A tryptophan in a loop near the start of the target's chain is the most distinctive residue of this site, offering a broad aromatic face among several arginines. The target is a NUDIX domain-containing protein from Brevibacillus, possibly a single domain of it, and the binder is a 66-residue minibinder. Every structure and binding outcome here is computed, not measured.

Target sequence: MKIQWHFPREPGRQLLIFRKADFSVIQKSGNEYVNNIRQQIGRHGRNDGRGLDGRKGESDFKITNEVIVTAGVYVRVQGRFPFQIGPNRAGTALGIVRLGGHREGRETGWQCAAREAHEEASLQVSPVPPPRTYWYETAVADTPALFEGAWLEEGVAPILIGRHLNRHNMTPIYLAVSQDKPVPAHETKGLLLLSPEEISTILSKEITLGQYLDAGGKALLRVDLPLNGRLQPFPHLRLLHWVLTQHPEILS

Starting binder: TLAELARHYGLSPDYDPDEVVRKFTEELGLKEPDDDELDPDEIYVFIRDDKLFAVKDGKVAEIVVE

Computed backbone of the complex, before any changes:
Amino acid sequence: MKIQWHFPREPGRQLLIFRKADFSVIQKSGNEYVNNIRQQIGRHGRNDGRGLDGRKGESDFKITNEVIVTAGVYVRVQGRFPFQIGPNRAGTALGIVRLGGHREGRETGWQCAAREAHEEASLQVSPVPPPRTYWYETAVADTPALFEGAWLEEGVAPILIGRHLNRHNMTPIYLAVSQDKPVPAHETKGLLLLSPEEISTILSKEITLGQYLDAGGKALLRVDLPLNGRLQPFPHLRLLHWVLTQHPEILS
Amino acid sequence: TLAELARHYGLSPDYDPDEVVRKFTEELGLKEPDDDELDPDEIYVFIRDDKLFAVKDGKVAEIVVE
């Protein structure tokens, strides 16, 4: 027995399952699914006891600190953005991952982001007011949408708010600056110090770590990483490129 | 659907949906999305409206049992 399924971008890709059950996978349009989810704001996951939550969050939908499970930050340091680099979970590439992580205790989204920047890159950060705030969906490649509500923190606002597809969870991403020299620390294996031009290059073609370094790219590595490792941009690098394209004044 | 998978795994009609997903992902070597930074080369599985979905690199497909 096997179950097969197919993604729109990778025709004929198969997932093999050796079971006695007769299963099949029928592909459905990803865009149709994403649009349906966007209309169901604030739902928390599957059958988690929300049976009576059929009530829409009409005028009373609210963002609370309790729905913030992770936070991230784009820190500008001398015109460059530090991103983490290390082996991806799939074992196929070197992932380029934003600074950030899980919220701890009663910290706010900004407090979480600032703590993670310190833990991962040894940076003390100051928040930068964003030109605007945008919604995005964390699991899908879709264009961010303008957020027109009030953010719950006083005196700081994110540039991006991520929605989780199957959960009532959110991820704010902040803009920040630092005067510190980035140093990878704790579990961070390395940092790439990316210019806006290098971000565009990494997103437009596949390059290796060795090619990035040979072109004059800046990295701070705590461990040996394979120079032939393919650089794999994670979603938040693509989102930063989009943000900088919409708001080039961030680079001023 | 989740109910069809629950019956396949021998679970009661009053099954825990998370147990179904856990058994499915363990059998396939797949993951649930557990944070906001998804590996584009990984396949993730999640539940929505009693259906199973897979996502890879921002593309979503429904998993259907026949």

Below, changed residues always belong to the binder, and the partners they touch belong to the target.

The first candidate changes Phe53, a strand residue resting on Tyr33, to Tyr. It comes out far ahead in the prediction and becomes the running best. Tyr53 makes no steady contact here, but the binder shifts: its Asp18 gains a salt bridge to Arg167, and its Leu28 reaches Trp5. The added hydroxyl may act indirectly, by favoring this placement.

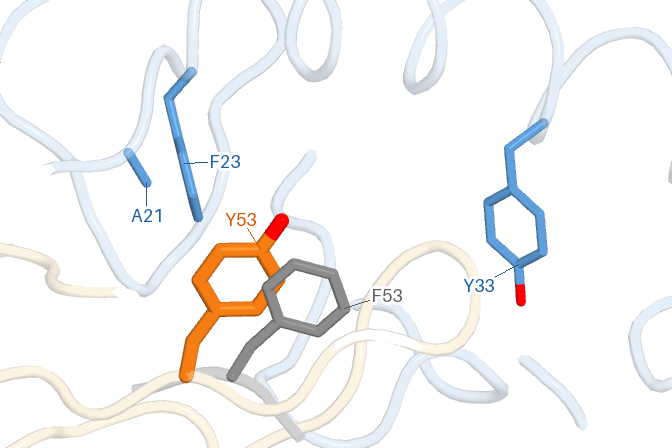
Phe53 to Tyr near target Ala21, Phe23 and Tyr33, with the old side chain gray, the new one orange and target residues blue. Dashes in these pictures mark polar contacts in a single prediction; the text counts only contacts that most of the models share.

Tyr44, a strand residue lying against Leu165, changes to Trp. This is a much poorer predicted binder. The larger ring meets Ala139 instead, and binder Asp18 loses its salt bridge, suggesting that the bulk displaces the binder.

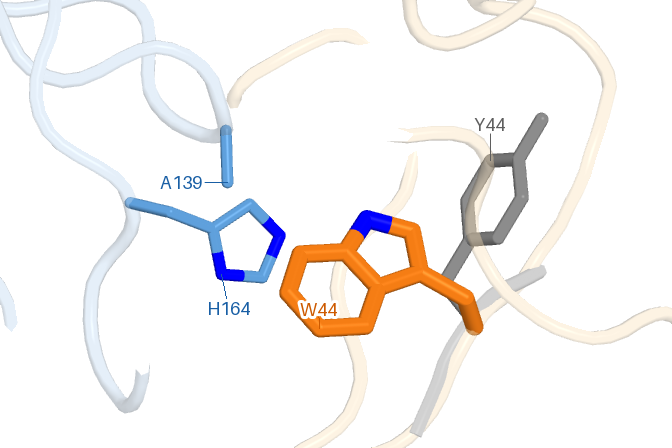
Tyr44 to Trp, with target Ala139 and His164.

Leu38, in the binder's acidic loop, touches Thr138 and Leu165 and changes to Val. The change is expected to hurt badly. Valine contacts Thr138 and Ala139 in a shifted pose, and may be too short to reach Leu165.

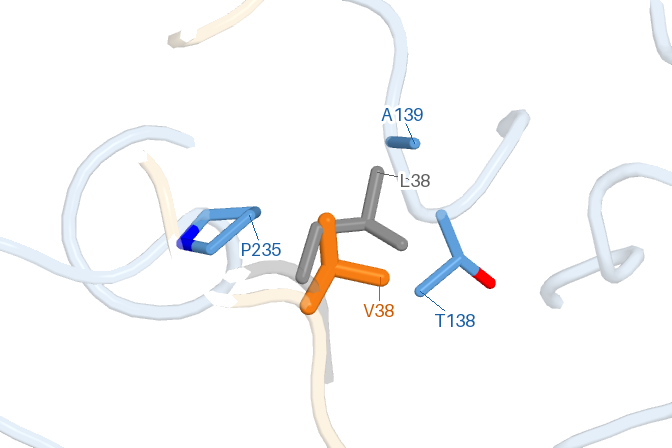
Leu38 to Val, with target Thr138, Ala139 and Pro235.

The next candidate combines Leu38 to Met, Asp39 to Glu and Glu62 to Asn. Besides the Leu38 contacts, this involves the hydrogen bonds of Asp39 to Asn88 and the backbone of Arg89 and Ala90; Glu62 only grazes Phe18. It is predicted to bind far worse. Met38 touches only Ala139, Asn62 pairs with the His6 backbone, and Glu39 gains a salt bridge to Arg89 but loses the Asn88 and Ala90 bonds. The longer acid may fit poorly, though no change is isolated.

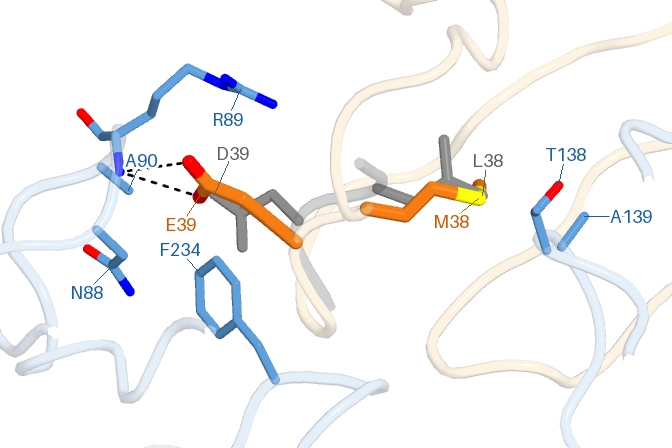
Asp39 to Glu and Leu38 to Met, with target Asn88, Arg89, Ala90, Thr138, Ala139 and Phe234.

Val55, which sits on a strand against Ala139 and Leu165, changes to Thr. This is predicted to be tolerated, with no clear gain, so the running best stands. The similarly shaped threonine hydrogen-bonds to the Ala139 backbone, perhaps offsetting the lost Leu165 contact.

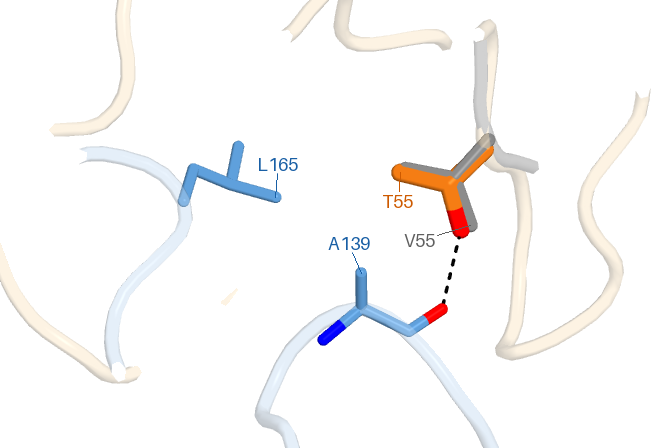
Val55 to Thr, with target Ala139 and Leu165.

Glu32 to Trp, Arg48 to Phe and Glu66 to Ile come together. Glu32 bonds through its backbone to Arg89, and Glu66 lies along Leu15 and Ile17. Arg48 forms a salt bridge with Glu137 and hydrogen-bonds to the backbone of His164 and Leu165. The candidate falls far behind in the prediction. Trp32 meets Arg167, Ile66 meets Ser24 and Ile26, and Phe48 moves to Tyr33, Asn36 and Ile37. Losing the arginine's polar network is a plausible cause, though any of the three could contribute.

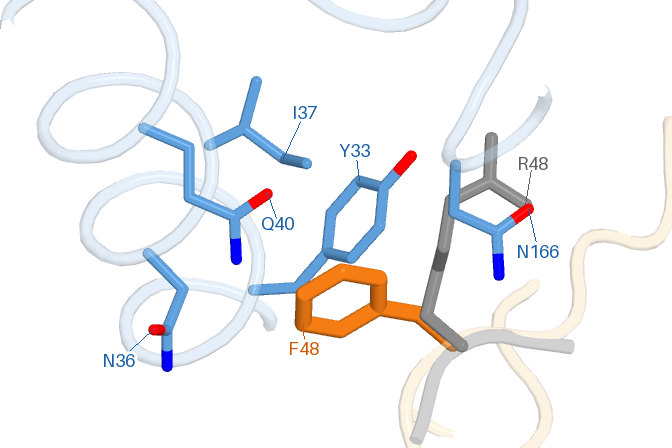
Arg48 to Phe, with target Tyr33, Asn36, Ile37, Gln40 and Asn166.

Another candidate makes Glu27 to Asp, Leu28 to Met and Asp57 to Asn. On the second helix, Glu27 skims Phe7 and Leu28 rests on Trp5, while Asp57, in a loop, has no steady partner. It is a better predicted binder, and all three changes enter the running best. Met28 spans Ile3, Trp5 and Phe18, whereas Asp27 and Asn57 make no lasting contact. Flexible methionine may cover this hydrophobic patch more fully, but the credit belongs to the set.

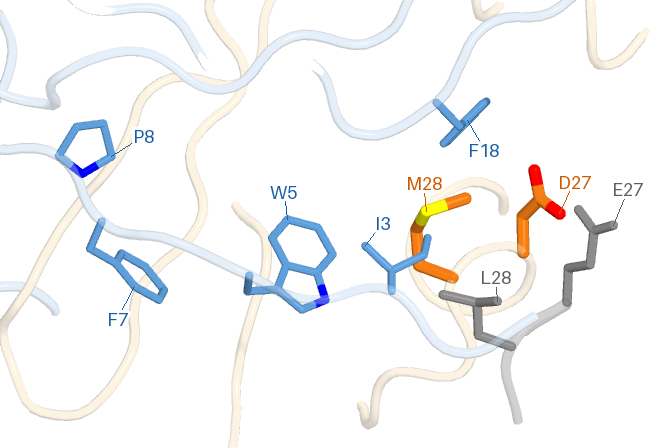
Leu28 to Met and Glu27 to Asp, with target Ile3, Trp5, Phe7, Pro8 and Phe18.

Asp49, a loop residue just brushing Glu58, changes to Met. The prediction puts this far behind. Met49 hardly reaches Gln40, and the binder shifts. Such faint contacts do not explain the loss.

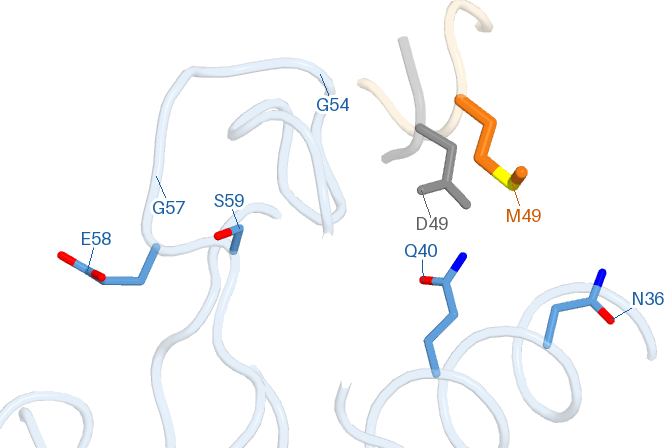
Asp49 to Met, with target Asn36, Gln40 and Glu58.

Next come Glu32 to Asp, Tyr53 to Glu and Val64 to Pro. In the running best, Glu32 grazes Arg89, Tyr53 now rests on Tyr33, and Val64 pairs its backbone with Ile26 and touches Lys28. The combination is predicted to be severely damaging. No reliable pose emerges. Proline lacks the amide hydrogen used in strand pairing and glutamate removes an aromatic contact, so either could matter.

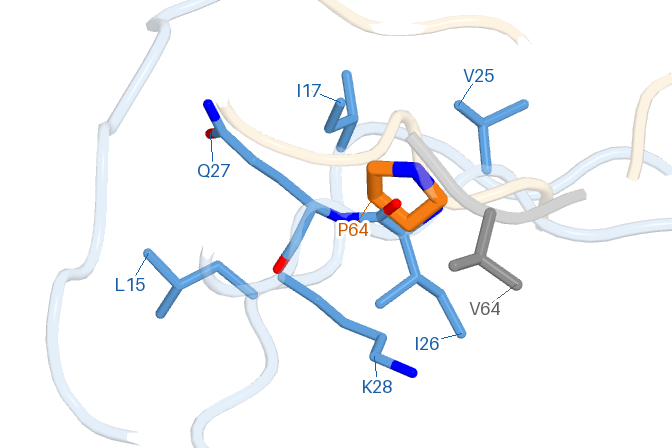
Val64 to Pro, laid onto the earlier pose, with target Val25, Ile26, Gln27 and Lys28.

Asp27 to Glu, Met28 to Leu and Tyr53 to Phe restore three starting residues. Asp27 has no steady partner, Met28 covers the Trp5 patch and Tyr53 touches Tyr33. The candidate is predicted to bind much worse. Leu28 keeps only Trp5, while Glu27 and Phe53 hold no stable contact. This agrees with the earlier gains without separating them, and suggests that Asn57 alone is not enough.

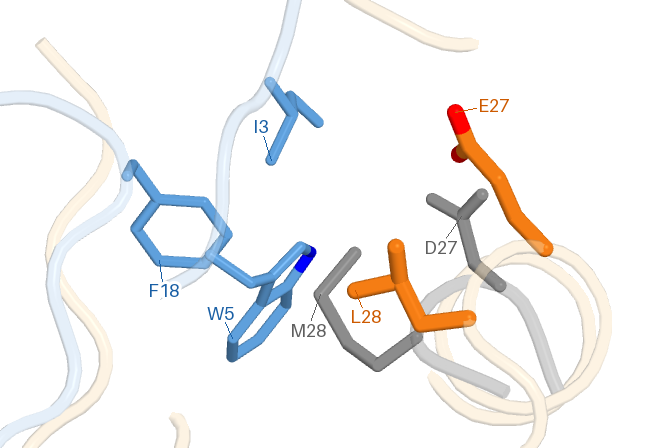
Met28 to Leu and Asp27 to Glu, with target Ile3, Trp5 and Phe18.

His8 to Tyr, Pro40 to Gln and Ala54 to Val alter three separate contacts: His8 on Phe23, Pro40 on Gln232 and Phe234, and Ala54 on Trp5. Together they are expected to hurt greatly. Tyr8 moves to Gln14 and Leu16, Val54 moves to Phe18, and Gln40 finds no steady partner. Each aromatic contact is lost, perhaps because the larger replacements fit less closely.

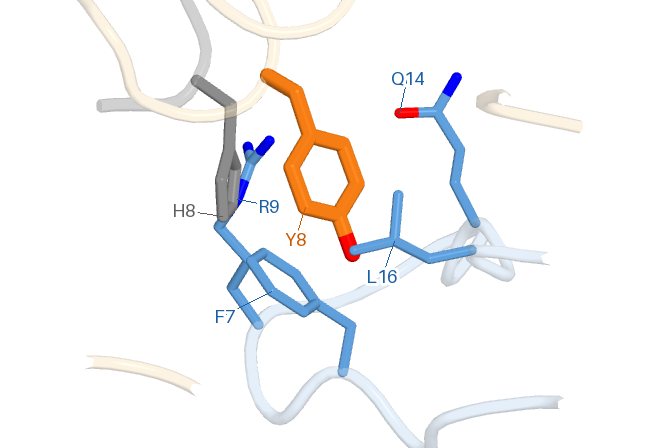
His8 to Tyr, with target Phe7, Arg9, Gln14 and Leu16.

Glu42, a loop residue touching Ala90, changes to Leu. The result is a far poorer predicted binder. Leu42 contacts both Arg89 and Ala90, but the binder shifts and its Met28 leaves Trp5. The local contacts offer no clear explanation.

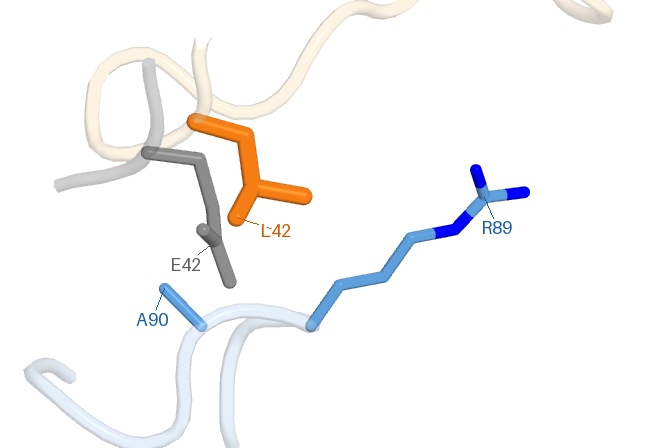
Glu42 to Leu, with target Arg89 and Ala90.

Leu38 to Phe, Asp39 to Val and Glu42 to Asp rework the acidic loop where it meets Thr138 and Leu165, Asn88 and Phe234, and Ala90, respectively. This candidate comes out far behind in the prediction. Phe38 keeps its partners and adds Ala139, and Asp42 forms a salt bridge with Arg89. Val39 touches Arg89 and Phe234, but its side chain cannot hydrogen-bond, which may be part of the cost.

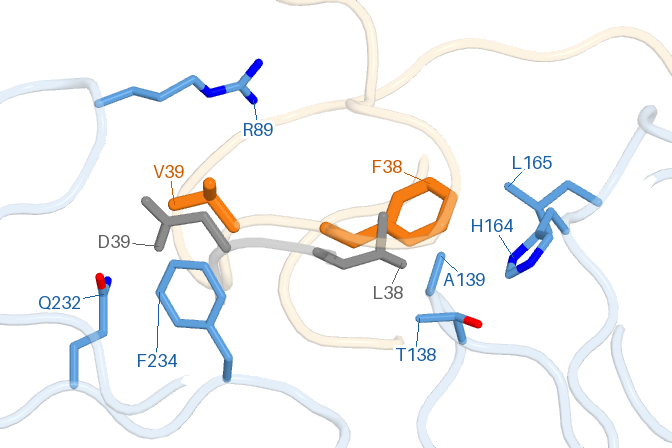
Leu38 to Phe and Asp39 to Val, with target Arg89, Thr138, Ala139, Leu165 and Phe234.

Phe46, a strand residue spanning Tyr33, Ala139 and Leu165, changes to Val. The change is predicted to be highly damaging. Val46 retains only Leu165, probably because it is too small to bridge those surfaces.

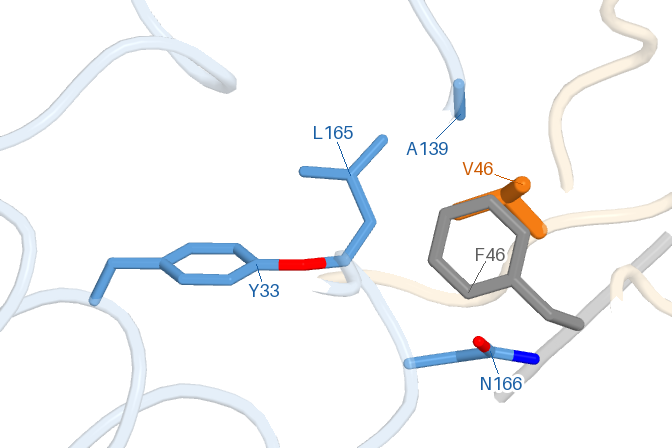
Phe46 to Val, with target Tyr33, Ala139, Leu165 and Asn166.

Glu42 to Ile, Val55 to Asp and Val64 to Glu replace residues touching Ala90, the Ala139 and Leu165 patch, and Ile26 and Lys28, respectively. The candidate is predicted to bind far worse. It has no dependable pose. Swapping two strand valines for acids may weaken both fold and packing, though the changes cannot be judged separately.

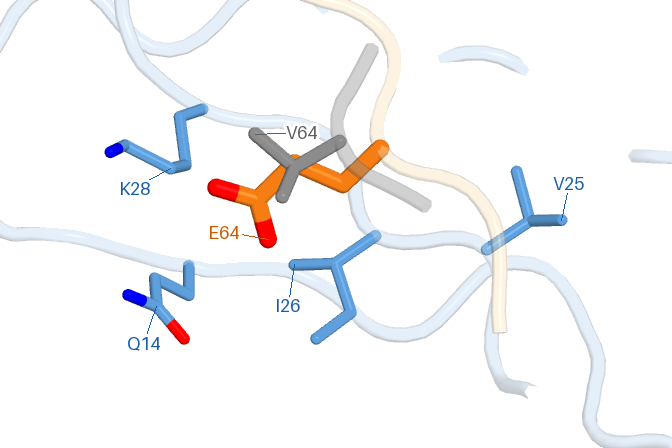
Val64 to Glu, laid onto the earlier pose, with target Val25, Ile26 and Lys28.

Pro33, which lies on Leu165 from the acidic loop, changes to Trp. This is expected to hurt considerably. Trp33 reaches Thr138, Ala139, His164 and Asn166, yet the binder moves and its Leu30 loses Trp5. Proline's compact, rigid ring may help shape the loop.

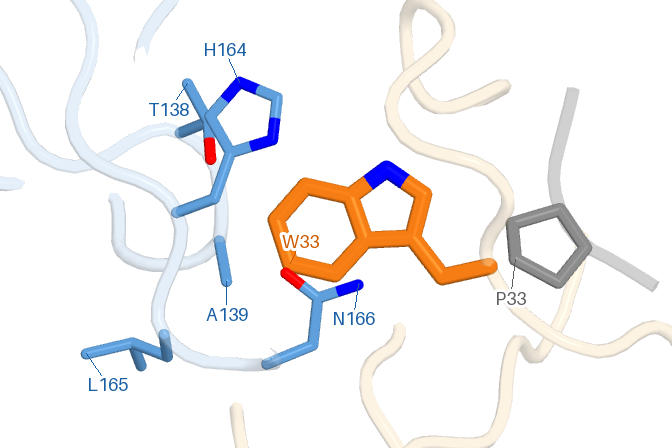
Pro33 to Trp, with target Thr138, Ala139, His164, Leu165 and Asn166.

Ile63, a strand residue against Trp5, changes to Lys. The prediction places it far behind. No convincing pose forms, plausibly because a charge is costly to bury against the tryptophan.

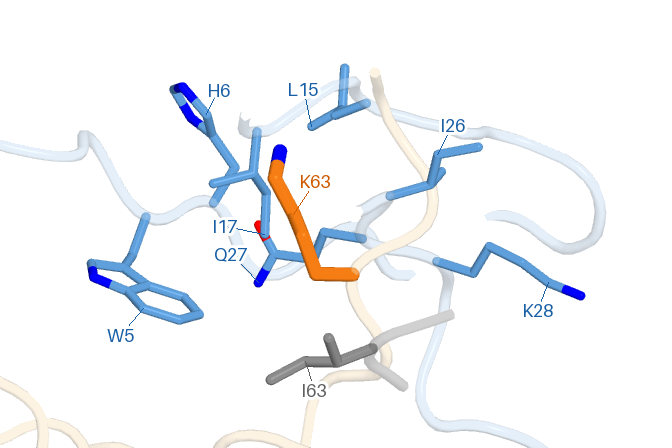
Ile63 to Lys, laid onto the earlier pose, with target Trp5, His6 and Ile26.

The best design overall carries Phe53 to Tyr, Glu27 to Asp, Leu28 to Met and Asp57 to Asn. It is a far better predicted binder than the start, with a confidently modelled interface.

Final binder: TLAELARHYGLSPDYDPDEVVRKFTEDMGLKEPDDDELDPDEIYVFIRDDKLYAVKNGKVAEIVVE

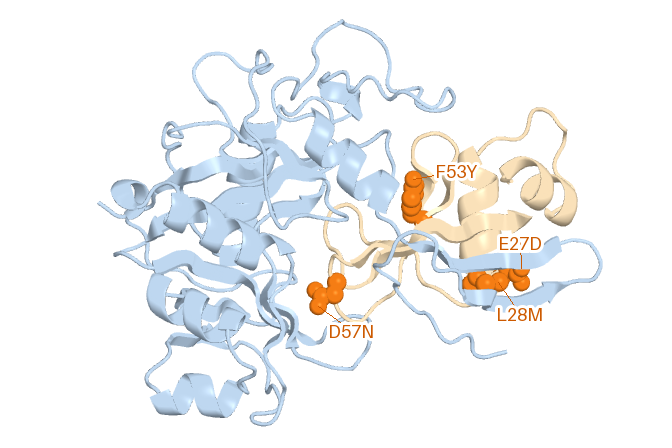
The final complex, with the target pale blue, the binder pale orange and side chains that differ from the start as orange spheres.

The predictions favor a binder that surrounds target Trp5 with nonpolar side chains: binder Phe24, Met28, Leu30, Ile43, Ala54 and Ile63. Around target Tyr33, Ala139 and Leu165, they favor aromatics at binder positions 44, 46 and 53, specifically Tyr, Phe and Tyr, together with Pro33, Leu38 and either Val or Thr at 55.

The favored polar contacts are largely acidic. Binder Asp18, Asp34, Asp36 and Asp41 meet target Arg167, Arg89, Arg98 and Arg230, respectively, although most were never varied. Binder Asp39 bonds to target Asn88, binder Arg48 pairs with target Glu137, and the binder's last strand pairs its backbone along target Ser24 to Gly30.

The predictions argue against tryptophan at binder 33 or 44, valine at 38 or 46, a charge at 63, and hydrophobic replacements for Glu42 or Asp49. Proline in the pairing strand is also suspect. A new local contact is seldom predicted to pay when the rest of the binder moves out of its established contacts.